User: The target is a WYL domain-containing protein from Bacillaceae: MVGLLNKSLYEKEKIMIYYIDSDGKVSQRIIRVVGIDEEKVLAYCYYRKQVRSFKLENILSCGQIKRSVGA

The starting antibody Fv, numbered sequentially along each chain, is: VH: DVQLQESGPSLVKPSQTLSLTCSVTGDSISSNHHSWIRKFPGNRLEYMGYVGPKSRTLYNPSLKSRISITRDTSKNQYYLDLNSVTTEDTATYYCANIINPYWGQGTLVTVSA VL: DIVLTQSPATLSVTPGNSVSLSCRASQSVKRFLHWYQQKSHESPRLLIKYTGEAASGIPSRFSGSGSGTDFTLSINSVETEDFGMYFCQQVDSIRFTFGGGTKLEIK

Computed backbone of the complex, before any changes:
Amino acid sequence: MVGLLNKSLYEKEKIMIYYIDSDGKVSQRIIRVVGIDEEKVLAYCYYRKQVRSFKLENILSCGQIKRSVGA
Amino acid sequence: DVQLQESGPSLVKPSQTLSLTCSVTGDSISSNHHSWIRKFPGNRLEYMGYVGPKSRTLYNPSLKSRISITRDTSKNQYYLDLNSVTTEDTATYYCANIINPYWGQGTLVTVSA
Amino acid sequence: DIVLTQSPATLSVTPGNSVSLSCRASQSVKRFLHWYQQKSHESPRLLIKYTGEAASGIPSRFSGSGSGTDFTLSINSVETEDFGMYFCQQVDSIRFTFGGGTKLEIK
């Protein structure tokens, strides 16, 4: 999982994550990672069109997006 | 072409601070993550850490109290400061962007009395 | 941190023969493993990224395989220019780590 987050960070590519919120609700998010540390990921969220913070522990899975990422 | 070049002293005394500069040409450092890696005698490689956009850093925990990686985007340079060195810090130091596989030539730093 | 164990430490081979170099991770790194070559007095050169993707300009005799914890770099028909050190690196964790290296030497 962290490997794909690192790839998004360094190669500036879109990825898809499944994220669980504090209410236990799972949602799919399209993001591009802009920072990462031991506890959280800072990423541009394409739906919200803004940078958001995601707790690493709440990222259930991530996957590549088969289409090329736009600029 | 992107090129990275390390510069700094080749000899540092124990207890002093090792300070190195990485000069980057062919691309701007402002939006990328920039790393320092070192190779000890005996060929062991150690990832030291990075500095990235908004001066975010991540450091190898074994170095966390002694290491600082900073940058100056106006000079297109980034820097390594390693405090309180011992002879065990003798190594070849590389600046690198290891995902977009650009490595500098490396510079040997000897820590000796 | 994720420990990468490379074996053998030294591998002697006659040019023209094929070899395989092993890298084992202390936990799964999925496919996020790179291979580097470092010849004497040179900086590391990326050979294979993400387990099996050859880097630009790398001869086709180099290939990578594996997943999870077990990875292999294969060199088909070793040439004299291939002698040197080979390192694996994992990029599945926040702090990248390298293997201890395998020295590929003649005979």

Expert: All structures and binding effects here are computed predictions, not laboratory measurements.

User: What does VH Asn100Glu with VL Tyr50Thr/Phe96Asp do to the interaction?

Expert: It is predicted to loosen it. The mutant adds acids to both CDR3 loops and removes two aromatic rings. Neither it nor the start docks convincingly, so contacts cannot explain the drop.

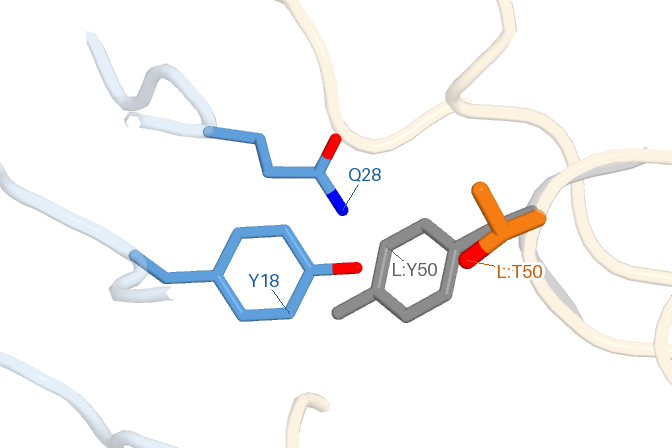
VL Tyr50Thr near target Tyr18 and Gln28, with the old binder overlaid on the new pose: old side chain gray, new orange, target residues blue. The close-ups each come from a single predicted structure, whose polar contacts are dashed; only those that persist from model to model count as bonds in the text.

User: Tighter or looser binding after VH His33Trp with VL Tyr50Arg?

Expert: Looser, in the prediction. A larger ring in CDR-H1 and a positive charge in CDR-L2 still yield no reliable placement. The start remains the best design so far.

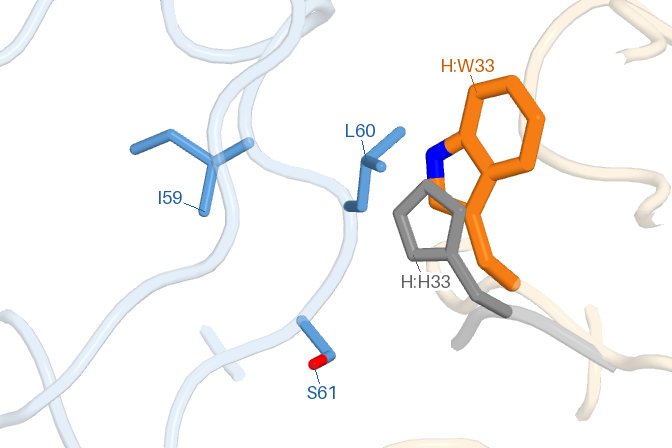
VH His33Trp near target Ile59, Leu60 and Ser61, with the old binder overlaid.

User: Does VL Asp92Tyr/Ser93Tyr increase binding, decrease it or leave it unchanged?

Expert: Predicted binding decreases. Tyrosines often serve antibody interfaces well, but with this pair in CDR-L3 the docking stays too uncertain to interpret.

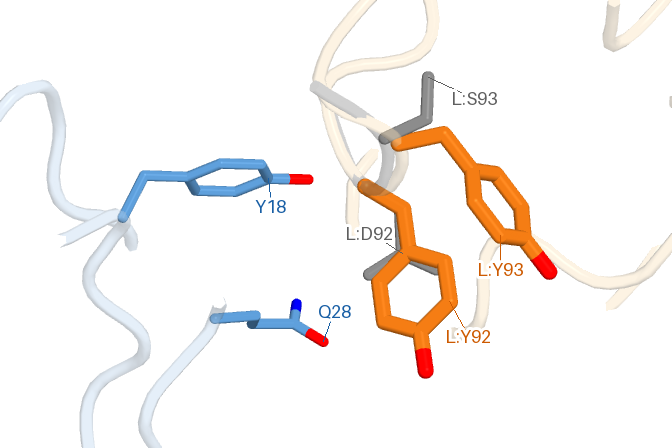
VL Asp92Tyr/Ser93Tyr near target Tyr18 and Gln28, with the old binder overlaid.

User: Would VH Arg56Thr with VL Ile94Leu leave binding unaffected?

Expert: No, binding is expected to rise, and a credible complex appears. VH Thr56, in CDR-H2, rests against target Gly35 and Leu42, while VL Leu94, in CDR-L3, meets target Val2. Uncharged side chains plausibly suit these nonpolar spots, though neither edit is tested alone. This becomes the best design so far.

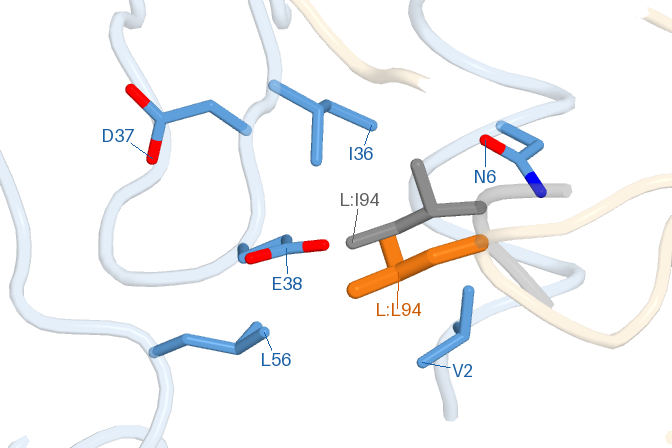
VL Ile94Leu among target Val2, Asn6, Ile36, Asp37 and Glu38.

User: Is VH His33Val/Lys54Leu bad news for binding?

Expert: No, the prediction is good news, and both edits are kept. VH His33 lies against target Leu9, whereas valine engages Tyr10 as well. At VH 54, leucine preserves lysine's contact with target Leu42 without the charge, and VH Pro53 now meets target Val34. The pair probably matches this hydrophobic surface better.

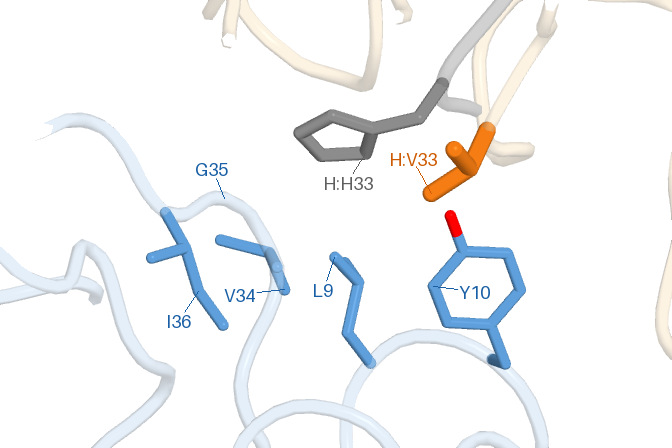
VH His33Val beside target Leu9, Tyr10 and Val34.

User: What does VH Val33Ile with VL Phe32Thr do to the interaction?

Expert: It loosens the modelled interaction greatly, leaving no dependable pose. Isoleucine may crowd VH Val33's place against target Leu9 and Tyr10. Meanwhile, threonine removes the CDR-L1 ring that covers target Gly3, Leu4 and Lys7. Either could be responsible.

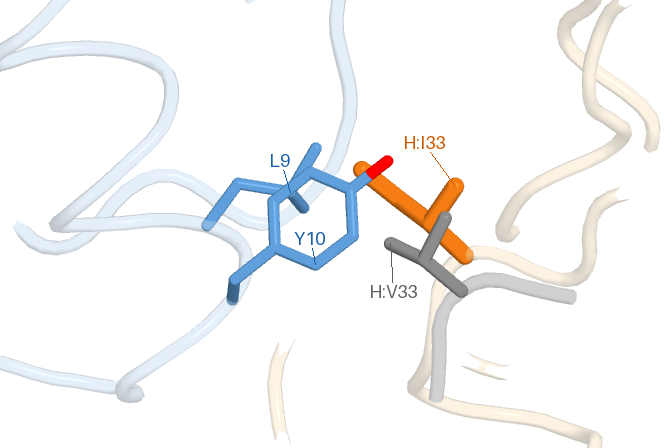
VH Val33Ile overlaid on the earlier pose, beside target Leu9 and Tyr10.

User: Tighter or looser after VH Val33Asn with VL Val91Tyr/Asp92Gln?

Expert: Much looser, as computed. VH Asn33 trades packing on target Leu9 and Tyr10 for a hydrogen bond to the Val34 backbone. VL Tyr91 adds packing on target Asn6, Lys7 and Tyr10, but VL Gln92 keeps only the backbone-to-backbone bond to target Gly3.

Elsewhere, VH Asn32 and Pro53 lose target Lys12 and Val34, VL Tyr50 loses target Glu11, and VL Glu53 approaches that like charge. The new contacts apparently cannot repay this disruption.

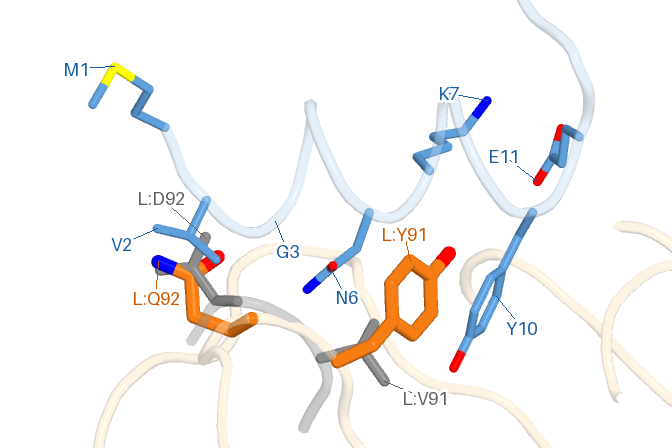
VL Val91Tyr/Asp92Gln near target Gly3, Asn6, Lys7 and Tyr10.

User: How would you classify binding after VH Leu54Glu/Thr56Arg?

Expert: Decreased, by prediction. VH Glu54 only grazes target Leu42, where leucine packs. VH Arg56 leaves target Gly35, forms a salt bridge with Asp37 and lies against Leu42 and Lys40. Repulsion from that lysine and the lost leucine packing may outweigh the bridge.

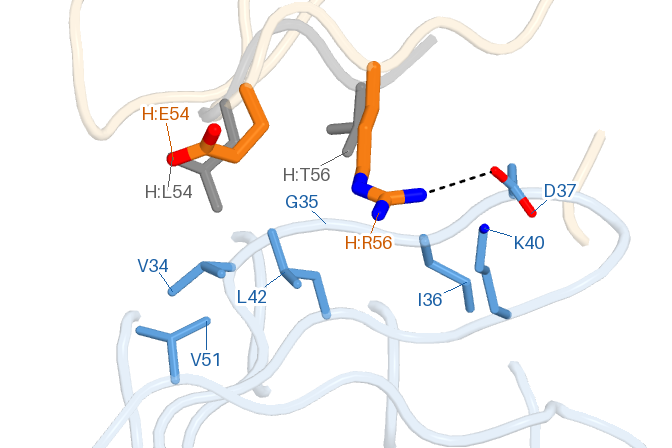
VH Leu54Glu/Thr56Arg near target Gly35, Asp37, Lys40 and Leu42.

User: Is it true that VH Val33Phe with VL Lys30Arg/Phe32Leu leaves binding unaffected?

Expert: No, predicted binding drops sharply, and the docking becomes unreliable. VL Lys30 hardly reaches target Met1, so suspicion falls on the other edits. Phenylalanine may be too large against target Leu9 and Tyr10, and leucine may not replace the flat ring over target Gly3, Leu4 and Lys7.

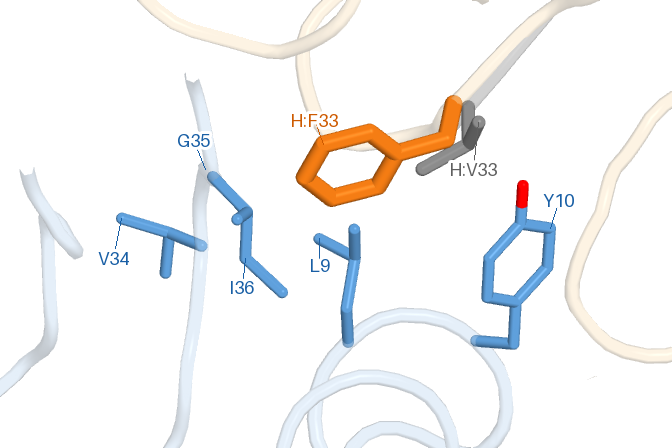
VH Val33Phe overlaid on the earlier pose, near target Leu9, Tyr10 and Val34.

User: Is VH Leu54Ile with VL Ser93Pro bad news?

Expert: Yes, very bad in the prediction, with no trustworthy complex. VL Ser93 bonds through its backbone to target Asn6, and proline, which lacks an amide hydrogen and stiffens the loop, could upset that. Isoleucine's different branching may also fit target Leu42 less well.

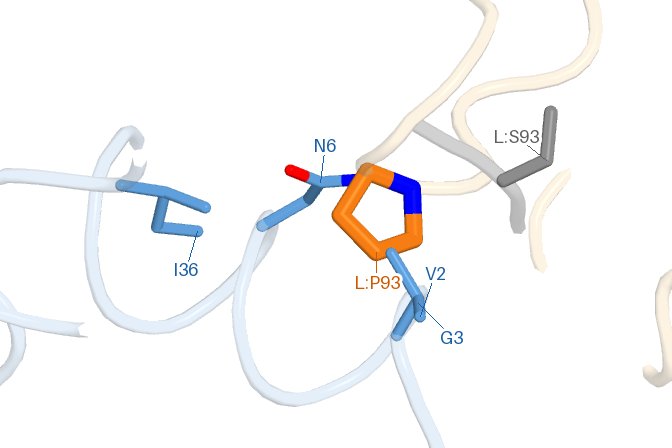
VL Ser93Pro overlaid on the earlier pose, near target Gly3 and Asn6.

User: What happens to the interaction with VH Ile99Gly and VL Val91Ser/Asp92Asn?

Expert: It is predicted to tighten, making this the best design so far. Glycine gives up CDR-H3 packing on target Tyr10 and Glu11. VL Ser91 retains the backbone bond to target Asn6, and VL Asn92 still bonds to the target's Gly3 backbone, though no longer through its own backbone.

The gains lie elsewhere: VH Leu54 meets target Val51, while VH Thr56 and VL Arg31 hydrogen-bond to the target's Val34 backbone and Gln64, respectively. Less bulk may let the antibody settle differently.

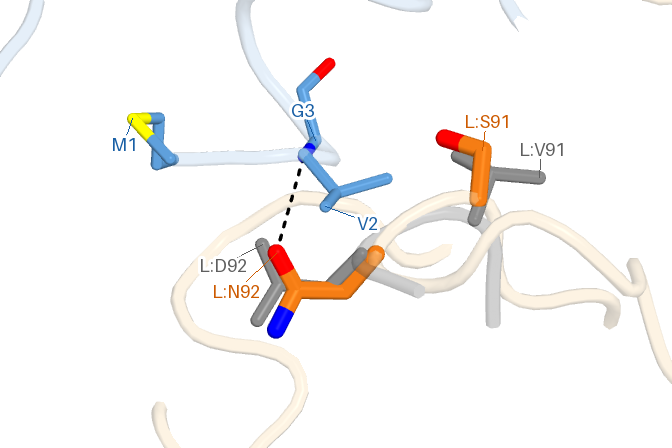
VL Val91Ser/Asp92Asn near target Met1, Val2 and Gly3.

User: Tighter or looser after VH Ser35Ile with VL Tyr50Phe?

Expert: The model says looser. VH 35 only brushes target Tyr10 either way. VL Phe50 still lies against target Lys7 and Glu11 but lacks the hydroxyl that bonds to Glu11, a likely cost. VH Ser31 gains a backbone bond to target Lys12, but VH Tyr47, VH Thr56 and VL Arg31 lose their hydrogen bonds.

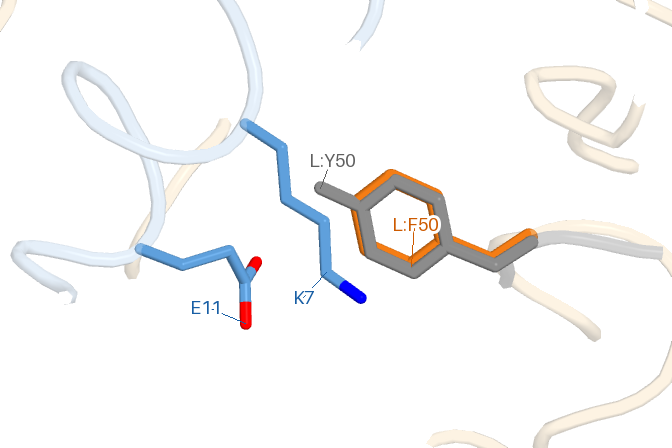
VL Tyr50Phe beside target Lys7 and Glu11.

User: Is binding increased, decreased or unchanged by VL Tyr50Trp/Ser91Asn?

Expert: Decreased, as modelled. Locally little looks amiss: VL Trp50 keeps the bond to target Glu11 and also reaches Tyr10, while VL Asn91 adds packing on target Asn6. The extra bulk may shift VH, which gains contact with target Leu42 but loses bonds to Lys12 and Tyr10 and some packing on Leu9.

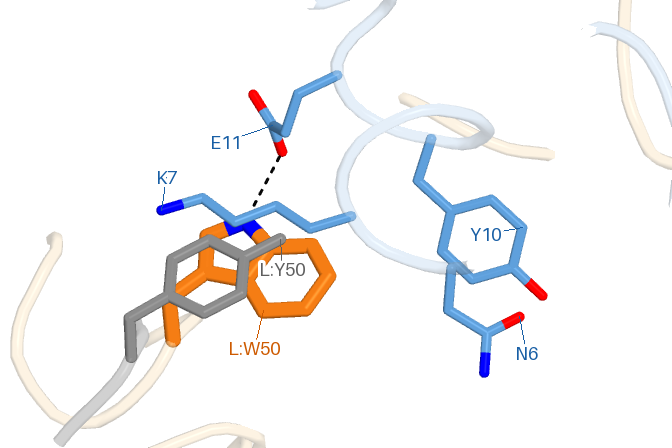
VL Tyr50Trp near target Lys7, Tyr10 and Glu11.

User: Would VH Tyr50Asn/Leu54Phe with VL Tyr50Thr leave binding as it is?

Expert: No, a steep fall is predicted, with no convincing placement. VH Tyr50 covers target Leu9 and bonds to the Ile36 backbone, and VL Tyr50 holds target Lys7 and Glu11. Short replacements probably cannot reach these partners, while phenylalanine may crowd target Val51.

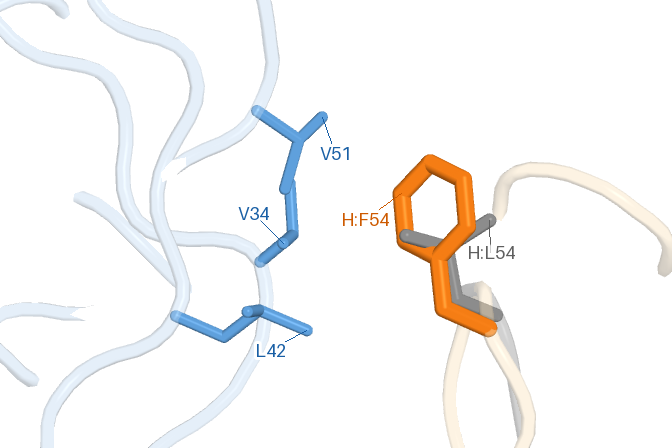
VH Leu54Phe overlaid on the earlier pose, near target Val34, Leu42 and Val51.

User: Is VL Ser91Glu/Leu94Met bad news for binding?

Expert: Yes, it is predicted to be far worse. VL Glu91 keeps the backbone bond to target Asn6 but sets a charge against target Tyr10, which loses its bond to VH Tyr47. VL Met94 retains target Val2 and Ile36 but misses leucine's contacts with Asp37 and Glu38. VH also sheds packing on target Leu9 and Val51, which new contacts with Leu42 and Glu38 seemingly cannot offset.

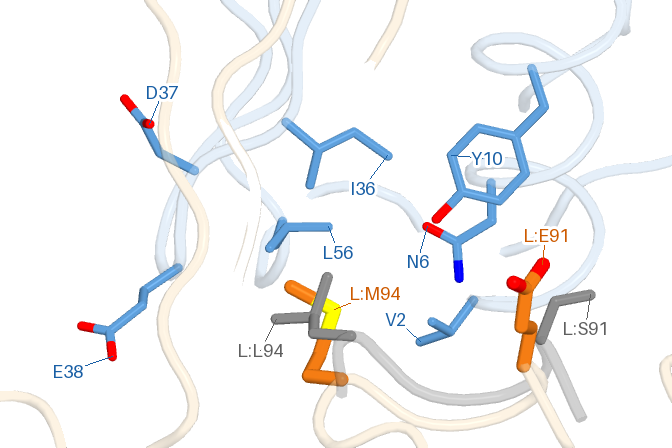
VL Ser91Glu/Leu94Met near target Val2, Tyr10, Ile36 and Glu38.

User: What does VH Pro53Ala with VL Tyr50Thr do to the interaction?

Expert: It weakens the computed interaction severely, and the pose becomes uncertain. Alanine removes the rigid ring against target Val34, and threonine removes the one against target Lys7 and Glu11. Both losses could contribute.

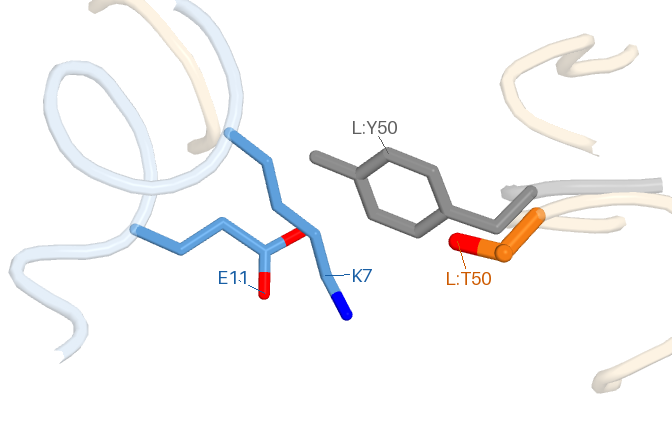
VL Tyr50Thr overlaid on the earlier pose, beside target Lys7 and Glu11.

User: Tighter or looser after VH Asn32Asp/Leu58Tyr?

Expert: Tighter, by prediction, so both edits stay. VH Asp32 turns a hydrogen bond with target Lys12 into a salt bridge. VH Tyr58 gives up leucine's packing on target Asp37 and merely skims that area, while VH Tyr50 and Thr56 gain packing on target Tyr10 and Val34, respectively. The charge pairing is a plausible cause, but it is not isolated.

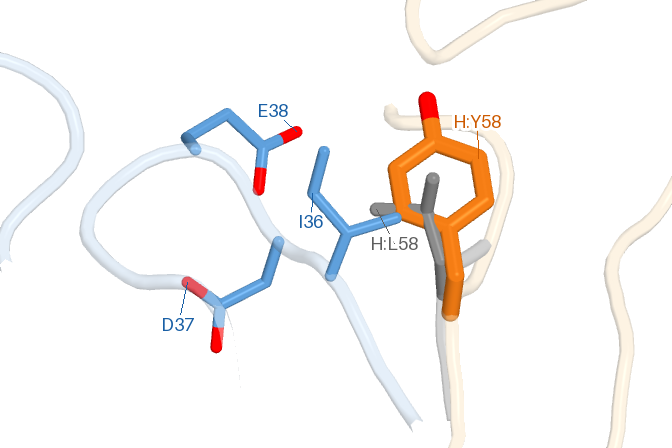
VH Leu58Tyr near target Ile36, Asp37 and Glu38.

User: Which design is best overall, and what does this target want?

Expert: That last mutant, with a confidently modelled interface and far better predicted binding than the start: VH: DVQLQESGPSLVKPSQTLSLTCSVTGDSISSDVHSWIRKFPGNRLEYMGYVGPLSTTYYNPSLKSRISITRDTSKNQYYLDLNSVTTEDTATYYCANIGNPYWGQGTLVTVSA VL: DIVLTQSPATLSVTPGNSVSLSCRASQSVKRFLHWYQQKSHESPRLLIKYTGEAASGIPSRFSGSGSGTDFTLSINSVETEDFGMYFCQQSNSLRFTFGGGTKLEIK

It carries VH Asn32Asp/His33Val/Lys54Leu/Arg56Thr/Leu58Tyr/Ile99Gly and VL Val91Ser/Asp92Asn/Ile94Leu.

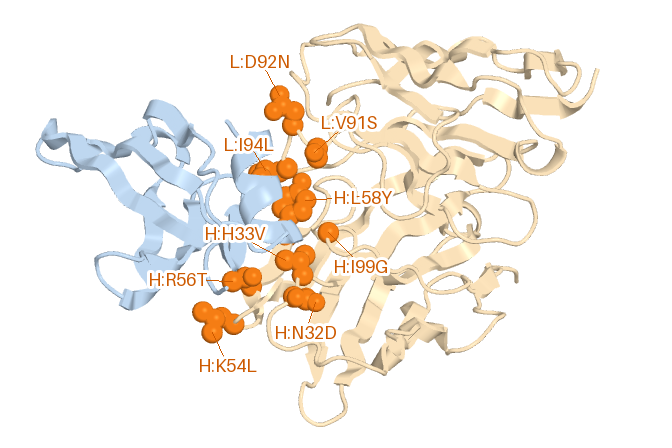
The final complex, with the target pale blue, the binder pale orange and the changed side chains as orange spheres.

The predictions favor gripping the target's N-terminal helix and the strands beside it. Target Leu9 and Tyr10 suit compact VH Val33 together with aromatic VH Tyr47, VH Tyr50 and VL Phe96. Target Gly3 and Leu4 take the ring of VL Phe32, Lys7 and Glu11 take VL Tyr50 with its hydroxyl, and Lys12 pairs with acidic VH Asp32.

On the target's strands, Val34, Gly35 and Val51 suit uncharged VH Pro53, Leu54 and Thr56, while VL Leu94 spans target Val2 and Ile36 to Glu38. Small polar residues at VL 91 to 93 bond to target Gly3 and Asn6, largely through backbone atoms.

Since the edits come in groups, the warnings are inferences: avoid larger or polar residues at VH 33, charges at VH 54 and 56, bulk at VL 91, proline at VL 93, and replacing VL Phe32 or either chain's Tyr50.